Designing a minibinder against an arsenate reductase-like protein

The target is an arsenate reductase-like protein, or possibly one domain of it. The binding site is a mostly helical surface that combines small and hydrophobic side chains with polar and charged ones.

Target sequence: MGVISTNKREIKLFYNAETSVGMQTLAYLKASKKKILDVDLSKTKVTGTQWTELAKRLEKPIKELINIEHPDFMKEYGKTHDLHGDEDWLKVLVNNPKVVTQPILVNGDKVIQIDTPSRVMSFLEEEEDQN

Starting binder, 68 residues: NYSERLQKLFDQLFNIVEERGLAEQVKKGIKSIDAVIDELVKIAREKAPDISEEDIEIIKKIFRVYLQ

A model of the two together, with the target as the first chain:
């Protein structure tokens, strides 16, 4: 049990730059001293394997990562969408990651969704205690 | 506590940026990023007189990223 960790963790953020929550979350993280790998979902696609792992680590079904009220989702699938099972929902995120419901923050074995960007400050404090 | 007050302050600063359209003014070249940051720091000191200088620097970093 070491008092000071010599390992630096790379914090990974999946966010949609077209959203205020995404951009605020990014700003909090970039202002920190941590190494940030920022993945802008408005410009970058994420593989089905990565989405499946994120959902599993969040302990949520894939469909709960999707904002079904997003204009792009409503345009393609409508209000009475006919999507069944994880494979159908996974294809939604693979084809258009902008419809993700919230930014996702990854640090080592911790994965969380961000609904309130200022909570990033609490997340970063916890990581300092562990380092 | 201080940490919760700081989070509320940062929320208030983001609200001010949105309400006053400061990000749009920077994009249009009406105000510089530095001018907006100076305004936000002044507001932060008025709202939280006990704010540390370290946290003032954090505010500057956050909004420099946000306003780019």
């Amino acid at each position: 049990m070491g008092v000071i960790s010599t390992n630096k963790r790379e914090i990974k953020l999946f966010y949609n730059a077209e959203t205020s929550v995404g951009m605020q979350t990014l700003a909090y993280l970039k202002a920190s001293k941590k190494k940030i790998l920022d993945v802008d979902l408005s410009k970058t696609k994420v593989t089905g394997t990565q989405w499946t792992e994120l959902a599993k680590r969040l302990e949520k079904p894939i469909k709960e990562l999707i904002n079904i009220e997003h204009p792009d989702f409503m345009k393609e699938y409508g209000k009475t969408h006919d999507l069944h099972g994880d494979e159908d929902w996974l294809k939604v995120l693979v084809n258009n990651p902008k419809v993700v419901t919230q930014p996702i923050l990854v640090n080592g074995d911790k994965v969380i969704q961000i609904d309130t960007p200022s909570r990033v400050m609490s997340f970063l404090e916890e990581e300092e205690d562990q380092n | 506590n201080y940490s919760e007050r700081l989070q509320k302050l940062f929320d208030q600063l983001f609200n001010i940026v949105e309400e006053r359209g400061l990000a749009e003014q920077v994009k249009k070249g009406i105000k510089s990023i530095d001018a907006v940051i100076d305004e936000l720091v002044k507001i932060a000191r008025e709202k939280a007189p006990d704010i540390s200088e370290e946290d003032i620097e954090i505010i500057k970093k956050i909004f420099r990223v946000y306003l780019q």

The binder uses helix 1 to meet the target's Q24, Y28 and the stretch from S118 to S122, and helix 4 to cover the target from M23 to A31. Every structure here is predicted, and every binding outcome is computed from those structures rather than measured.

Each mutant is made from the incumbent, the best design so far, and compared with it. Replacements are always in the binder, and the residues they touch belong to the target.

Q: Binder S3, in helix 1, only grazes the target's E125. What does S3A do?

A: It is predicted to weaken binding greatly. A3 has no lasting contact, while binder L6 loses the target's M121 and binder I62 loses A27. Removing so marginal a hydroxyl does not readily explain the drop.

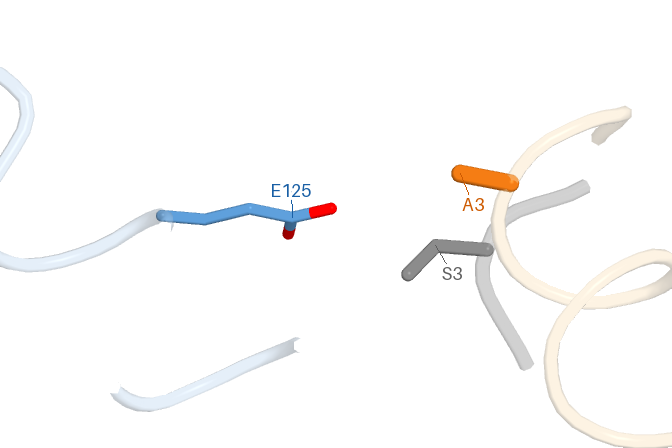
S3A beside the target's E125, with the old side chain gray, the new one orange and target residues blue, as in all close-ups. These views use one predicted model apiece and draw its polar contacts as dashes; some don't hold up in repeat predictions, and the text doesn't count them.

Q: Besides S3, helix 1 carries F10, which lies against the target's Y28 and M121. In helix 4, I62 touches A27, Y28 and A31. How does the mutant with S3R, F10V and I62W fare?

A: It scores far below the incumbent, with no reliable placement on the target. Valine may underfill one hydrophobic spot or tryptophan overfill another, but the effects cannot be separated.

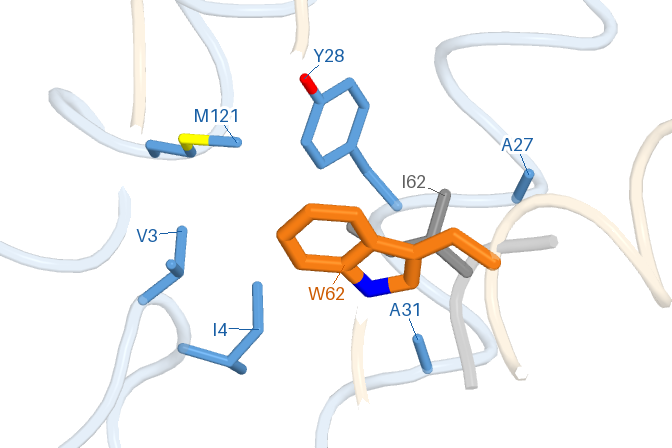
I62W with the target's A27, Y28, A31 and M121.

Q: In helix 1, D11 hydrogen-bonds to the target's S118, and F14 rests against Q24 and Y28. Y66, in helix 4, meets M23 and Q24. What follows from D11Y, F14L and Y66L?

A: Predicted affinity falls steeply, and the binding geometry becomes uncertain. Losing either aromatic ring, or the carboxylate that accepts the hydrogen bond, could be responsible.

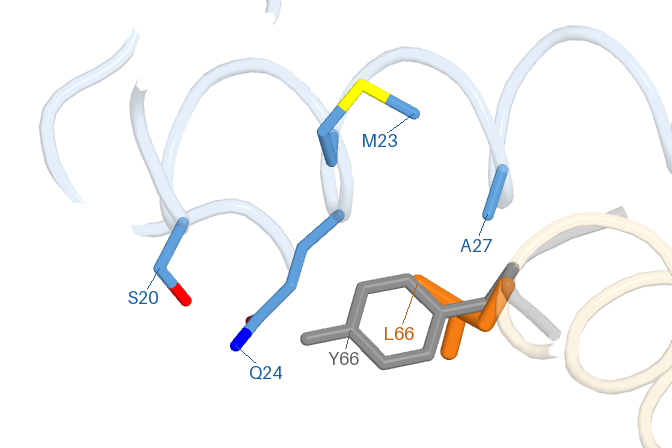
Y66L, overlaid on the earlier pose, near the target's S20, M23, Q24 and A27.

Q: Q7, in helix 1, touches the target's S118 and hydrogen-bonds to S122, while I62 covers A27, Y28 and A31. What about Q7E with I62V?

A: The pair is predicted to strengthen binding, and this mutant becomes the incumbent. E7 keeps the glutamine's contacts and adds M121, which binder L6 lets go. The smaller V62 retains isoleucine's partners. Glutamate may be a better hydrogen-bond acceptor for the serine, or valine an easier fit, but neither is tested alone.

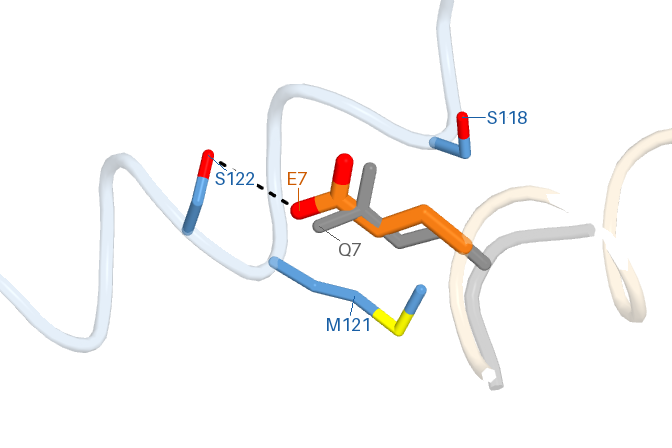
Q7E with the target's S118, M121 and S122.

Q: With E7 and V62 in place, S3 still just brushes the target's E125. What does S3A do in this background?

A: Predicted affinity is essentially unchanged, so the incumbent stays. A3 again finds no regular partner. The same replacement was costly earlier, which suggests that its effect depends on the rest of the binder.

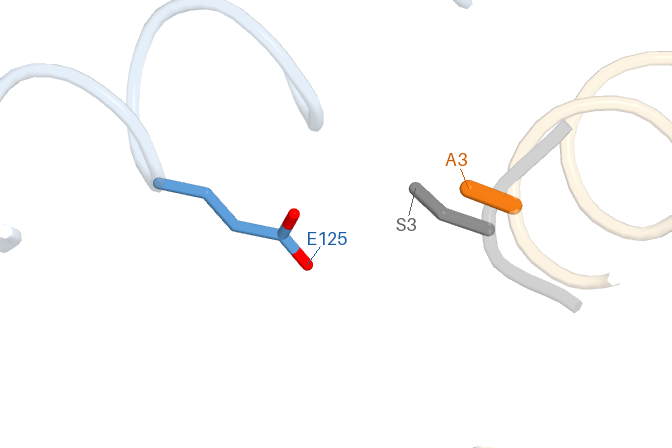
S3A near the target's E125.

Q: F10 touches the target's Y28 and M121, Y66 touches M23 and Q24, and K61, in helix 4, leans on A31. What is the effect of F10T, K61V and Y66T?

A: They are expected to reduce affinity drastically, and no dependable pose emerges. All the new side chains are short and beta-branched, so they probably cover less of the target and suit the helices less well.

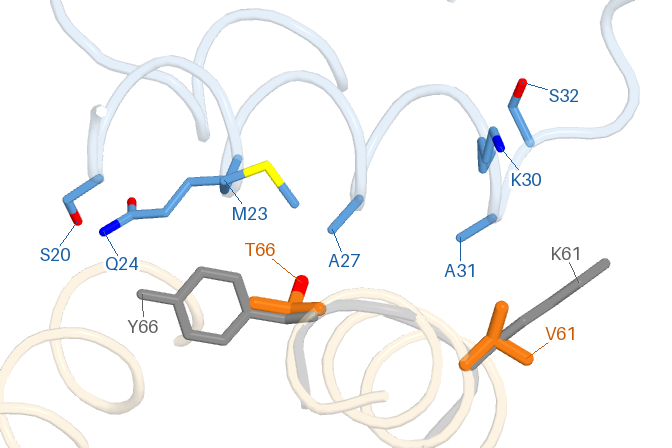
K61V and Y66T, overlaid on the earlier pose, with the target's M23, Q24, K30 and A31.

Q: F10 spans the target's Y28 and M121, and E18, farther along helix 1, skims S20. How do F10V and E18R compare with the incumbent?

A: The mutant scores far below it. V10 keeps Y28 but loses M121, and R18 holds no consistent contact. Binder V62 also loses Y28 and A31, although S3 gains a hydrogen bond to E125. Valine may be too short to bridge the site, but E18R could contribute too.

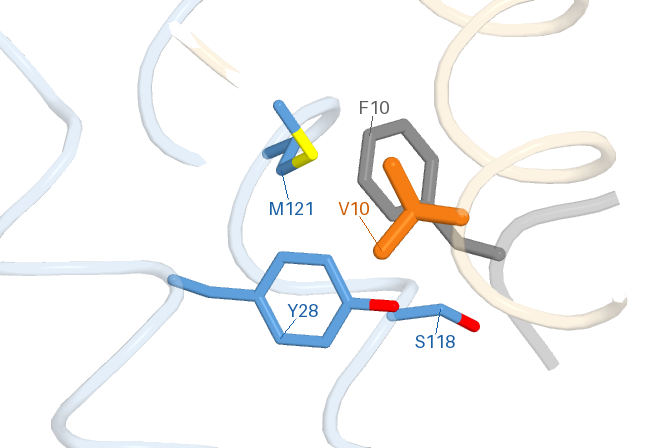
F10V with the target's Y28, S118 and M121.

Q: F14 lays its ring against the target's Q24 and Y28. What happens with F14H alone?

A: This replacement is predicted to destabilize the complex severely, leaving the binder without a convincing position. Histidine is also aromatic, but it is smaller and more polar, so phenylalanine's hydrophobic face probably matters beside Y28.

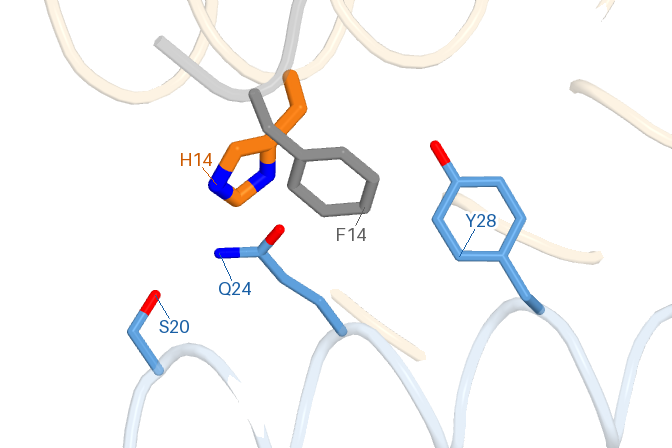
F14H with the target's S20, Q24 and Y28.

Q: D11 bonds to the target's S118, F14 meets Q24 and Y28, and K61 touches A31. What do D11Y, F14Q and K61V do together?

A: Predicted affinity falls sharply, and the model cannot settle on a pose. A polar residue at 14 may repeat histidine's problem, though the other replacements could share the blame.

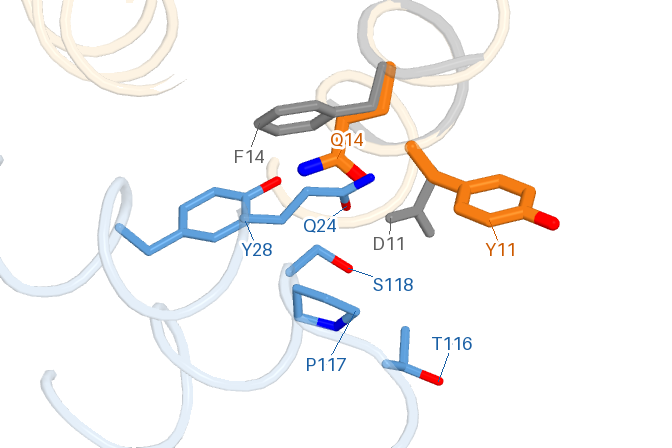
F14Q and D11Y, overlaid on the earlier pose, with the target's Q24, Y28 and S118.

Q: E7 touches the target's S118 and M121 and hydrogen-bonds to S122. V62 sits against A27, Y28 and A31. What comes of E7T with V62Y?

A: The combination is predicted to weaken binding substantially, with no trustworthy arrangement of the complex. Threonine may fall short of S122, and tyrosine, like the earlier tryptophan, may crowd the helix surface around the alanines.

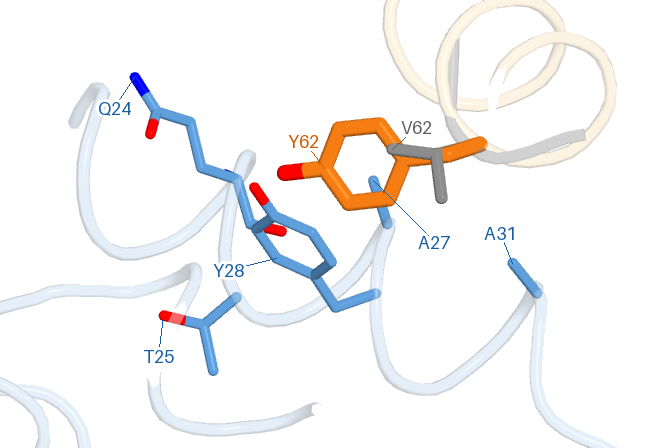
V62Y, overlaid on the earlier pose, with the target's A27, Y28 and A31.

Q: F14 and Y66 both touch the target's Q24, with F14 also on Y28 and Y66 on M23. How does F14H with Y66Q perform?

A: It scores far below the incumbent, and its placement is unresolved. F14H does this by itself, so the result says little about Y66Q except that it offers no rescue.

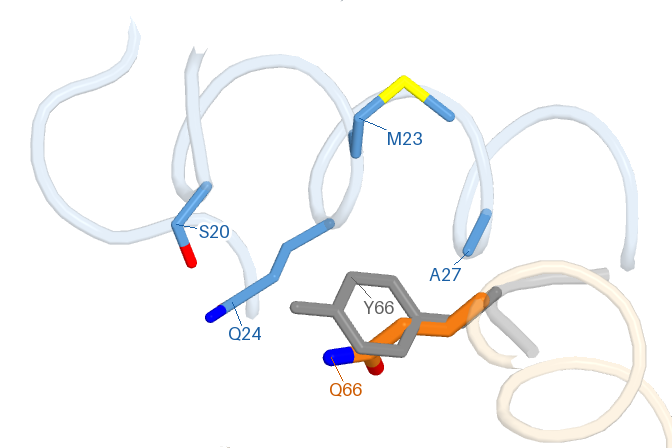
Y66Q, overlaid on the earlier pose, with the target's S20, M23, Q24 and A27.

Q: F14 contacts the target's Q24 and Y28, and K61 contacts A31. What results from F14W and K61R?

A: A large fall in affinity is predicted. Yet W14 keeps its partners and hydrogen-bonds to Y28, R61 bonds to the backbone of K30 and A31, and binder E7 gains a salt bridge to R119. R61 also touches A31 and the like-charged K33. Tryptophan's bulk or that repulsion might be costly, but the contacts do not clearly explain the loss.

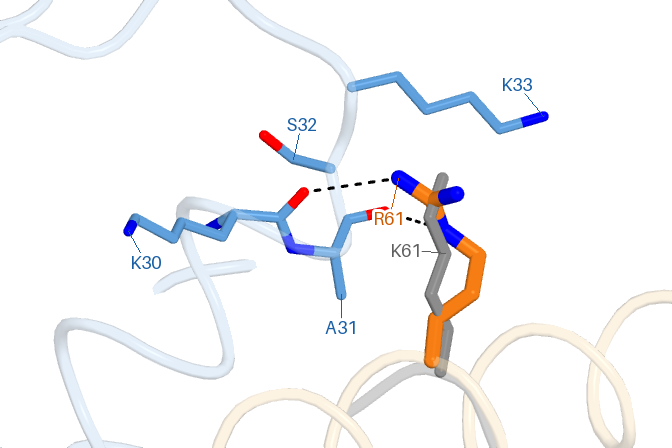
K61R with the target's K30, A31, S32 and K33.

Q: What does F14L do by itself, where phenylalanine meets the target's Q24 and Y28?

A: It is expected to reduce affinity greatly, and the pose is no longer well defined. Leucine is hydrophobic, so that property alone seems insufficient. The site appears to favor a flat, nonpolar ring of phenylalanine's size.

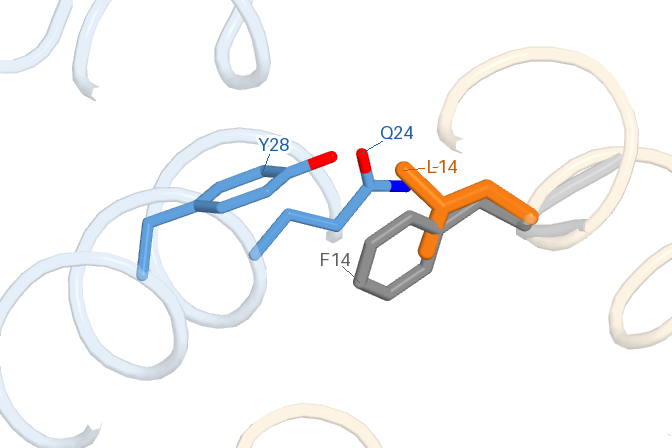
F14L, overlaid on the earlier pose, with the target's Q24 and Y28.

Q: V65, in helix 4, rests against the target's A27 and K30. What is the effect of V65I?

A: Predicted affinity rises, and the mutant takes over as incumbent. I65 keeps those contacts and reaches A31, while binder E18 gains a hydrogen bond to Q24. The extra carbon probably fills space over the small alanines, and here a single replacement earns the credit.

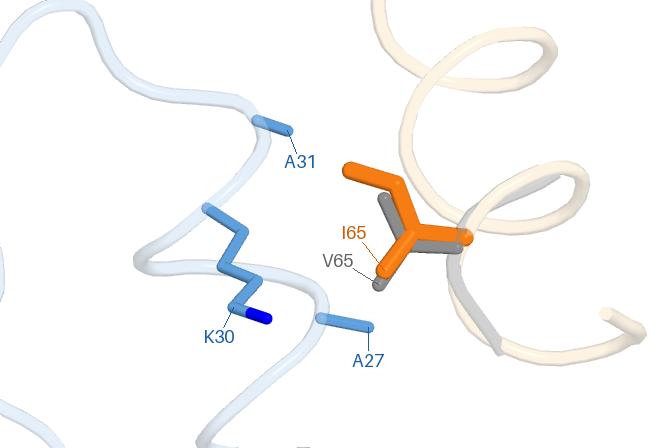
V65I with the target's A27, K30 and A31.

Q: Y2, in helix 1, has no regular target partner, and F10 touches Y28 and M121. K61 now both touches A31 and hydrogen-bonds to its backbone. What do Y2H, F10M and K61R bring?

A: Together they are predicted to stabilize the complex, and all pass into the new incumbent. H2 makes no lasting contact. M10 keeps Y28 and M121, plausibly because methionine has the reach valine lacks. R61 keeps lysine's contacts and adds K33, despite their like charges. Elsewhere in the binder, L6 regains M121, Y66 adds A27, and E18 loses hydrogen bonds to S20 and Q24.

No replacement can be credited alone. The presence of R61 does, however, point toward W14 as the trouble in the earlier mutant with F14W and K61R.

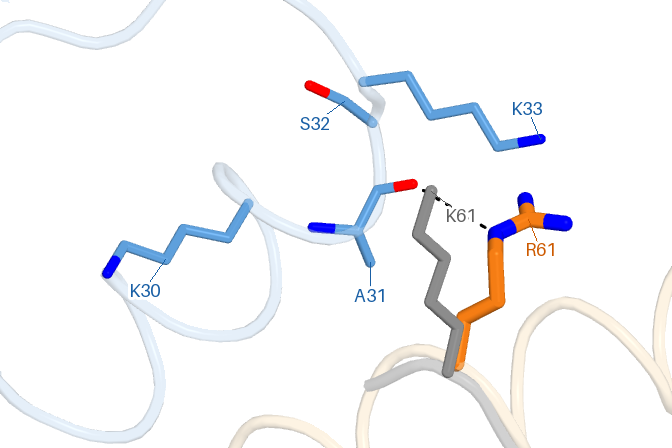
K61R beside the target's K30, A31, S32 and K33.

Q: L6, in helix 1, touches the target's M121. E7 now contacts S118, R119 and M121, forming a salt bridge to R119 and hydrogen bonds to S122. F14 remains on Q24 and Y28. What follows from L6I, E7A and F14L?

A: The mutant scores far below the incumbent and has no credible pose. Alanine cannot make glutamate's polar bonds, but F14L was already damaging alone, so the cost of the others is unknown.

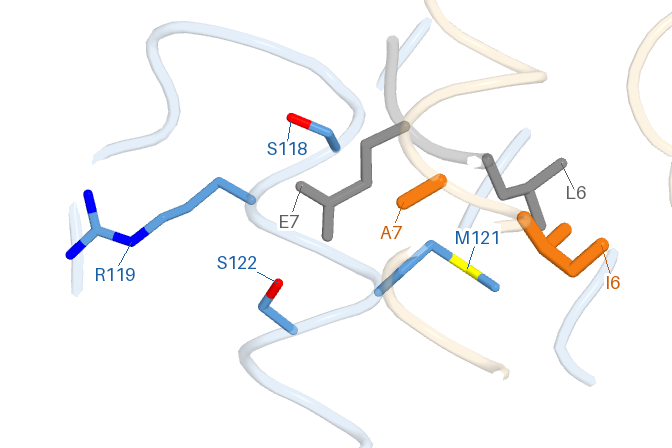
E7A and L6I with the target's S118, R119, M121 and S122.

Q: D11 hydrogen-bonds to the target's S118. R61 bonds to the backbone of A31 and touches A31 and K33. How do D11H and R61D fare?

A: They are predicted to weaken binding, and the incumbent stands. H11 loses S118 and only grazes Y28, D61 hardly reaches A31 or K33, and binder E7 loses its contact and salt bridge with R119. Aspartate complements K33 in charge, but it is probably too short and cannot donate the hydrogen bond. Either replacement may account for the decline.

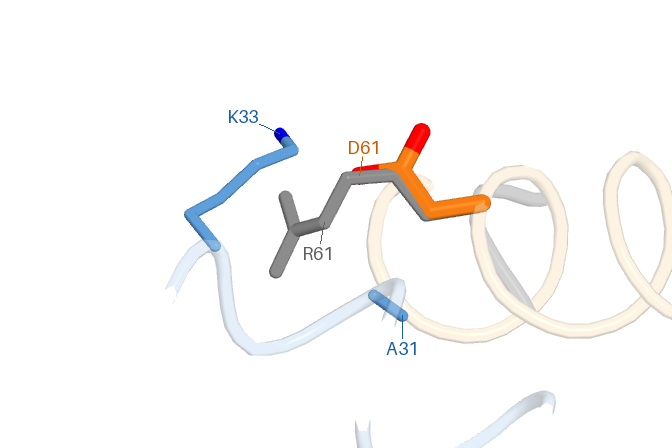
R61D with the target's A31 and K33.

The best design overall carries Y2H, Q7E, F10M, K61R, I62V and V65I. It scores far above the starting binder, and its interface is predicted with confidence.

Final binder: NHSERLEKLMDQLFNIVEERGLAEQVKKGIKSIDAVIDELVKIAREKAPDISEEDIEIIKRVFRIYLQ

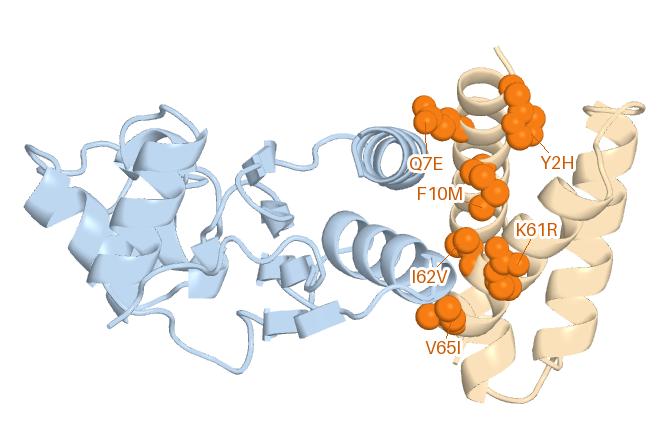
The whole final complex, with the target pale blue, the binder pale orange and side chains that differ from the start as orange spheres.

On helix 1, the predictions favor phenylalanine at 14, against the target's Q24 and Y28, and a long hydrophobic residue at 10, methionine or phenylalanine, spanning Y28 and M121. Binder L6 adds cover on M121. Around this core, the favored design has glutamate at 7 for the target's R119 and S122, and aspartate at 11 for S118. Binder S3 bonds to E125, though its importance varies with the background.

On helix 4, they favor compact aliphatic side chains over the target's A27 and A31, with valine at 62 and isoleucine at 65. A long hydrogen-bond donor at 61, arginine or lysine, reaches the backbone of A31, and tyrosine at 66 covers M23, Q24 and A27.

The clearest things to avoid are histidine and leucine at 14. On the weaker evidence of combined replacements, the predictions also disfavor tryptophan or glutamine at 14, short side chains at 7, 10 or 61, large rings at 62, and giving up the binder's D11 or Y66.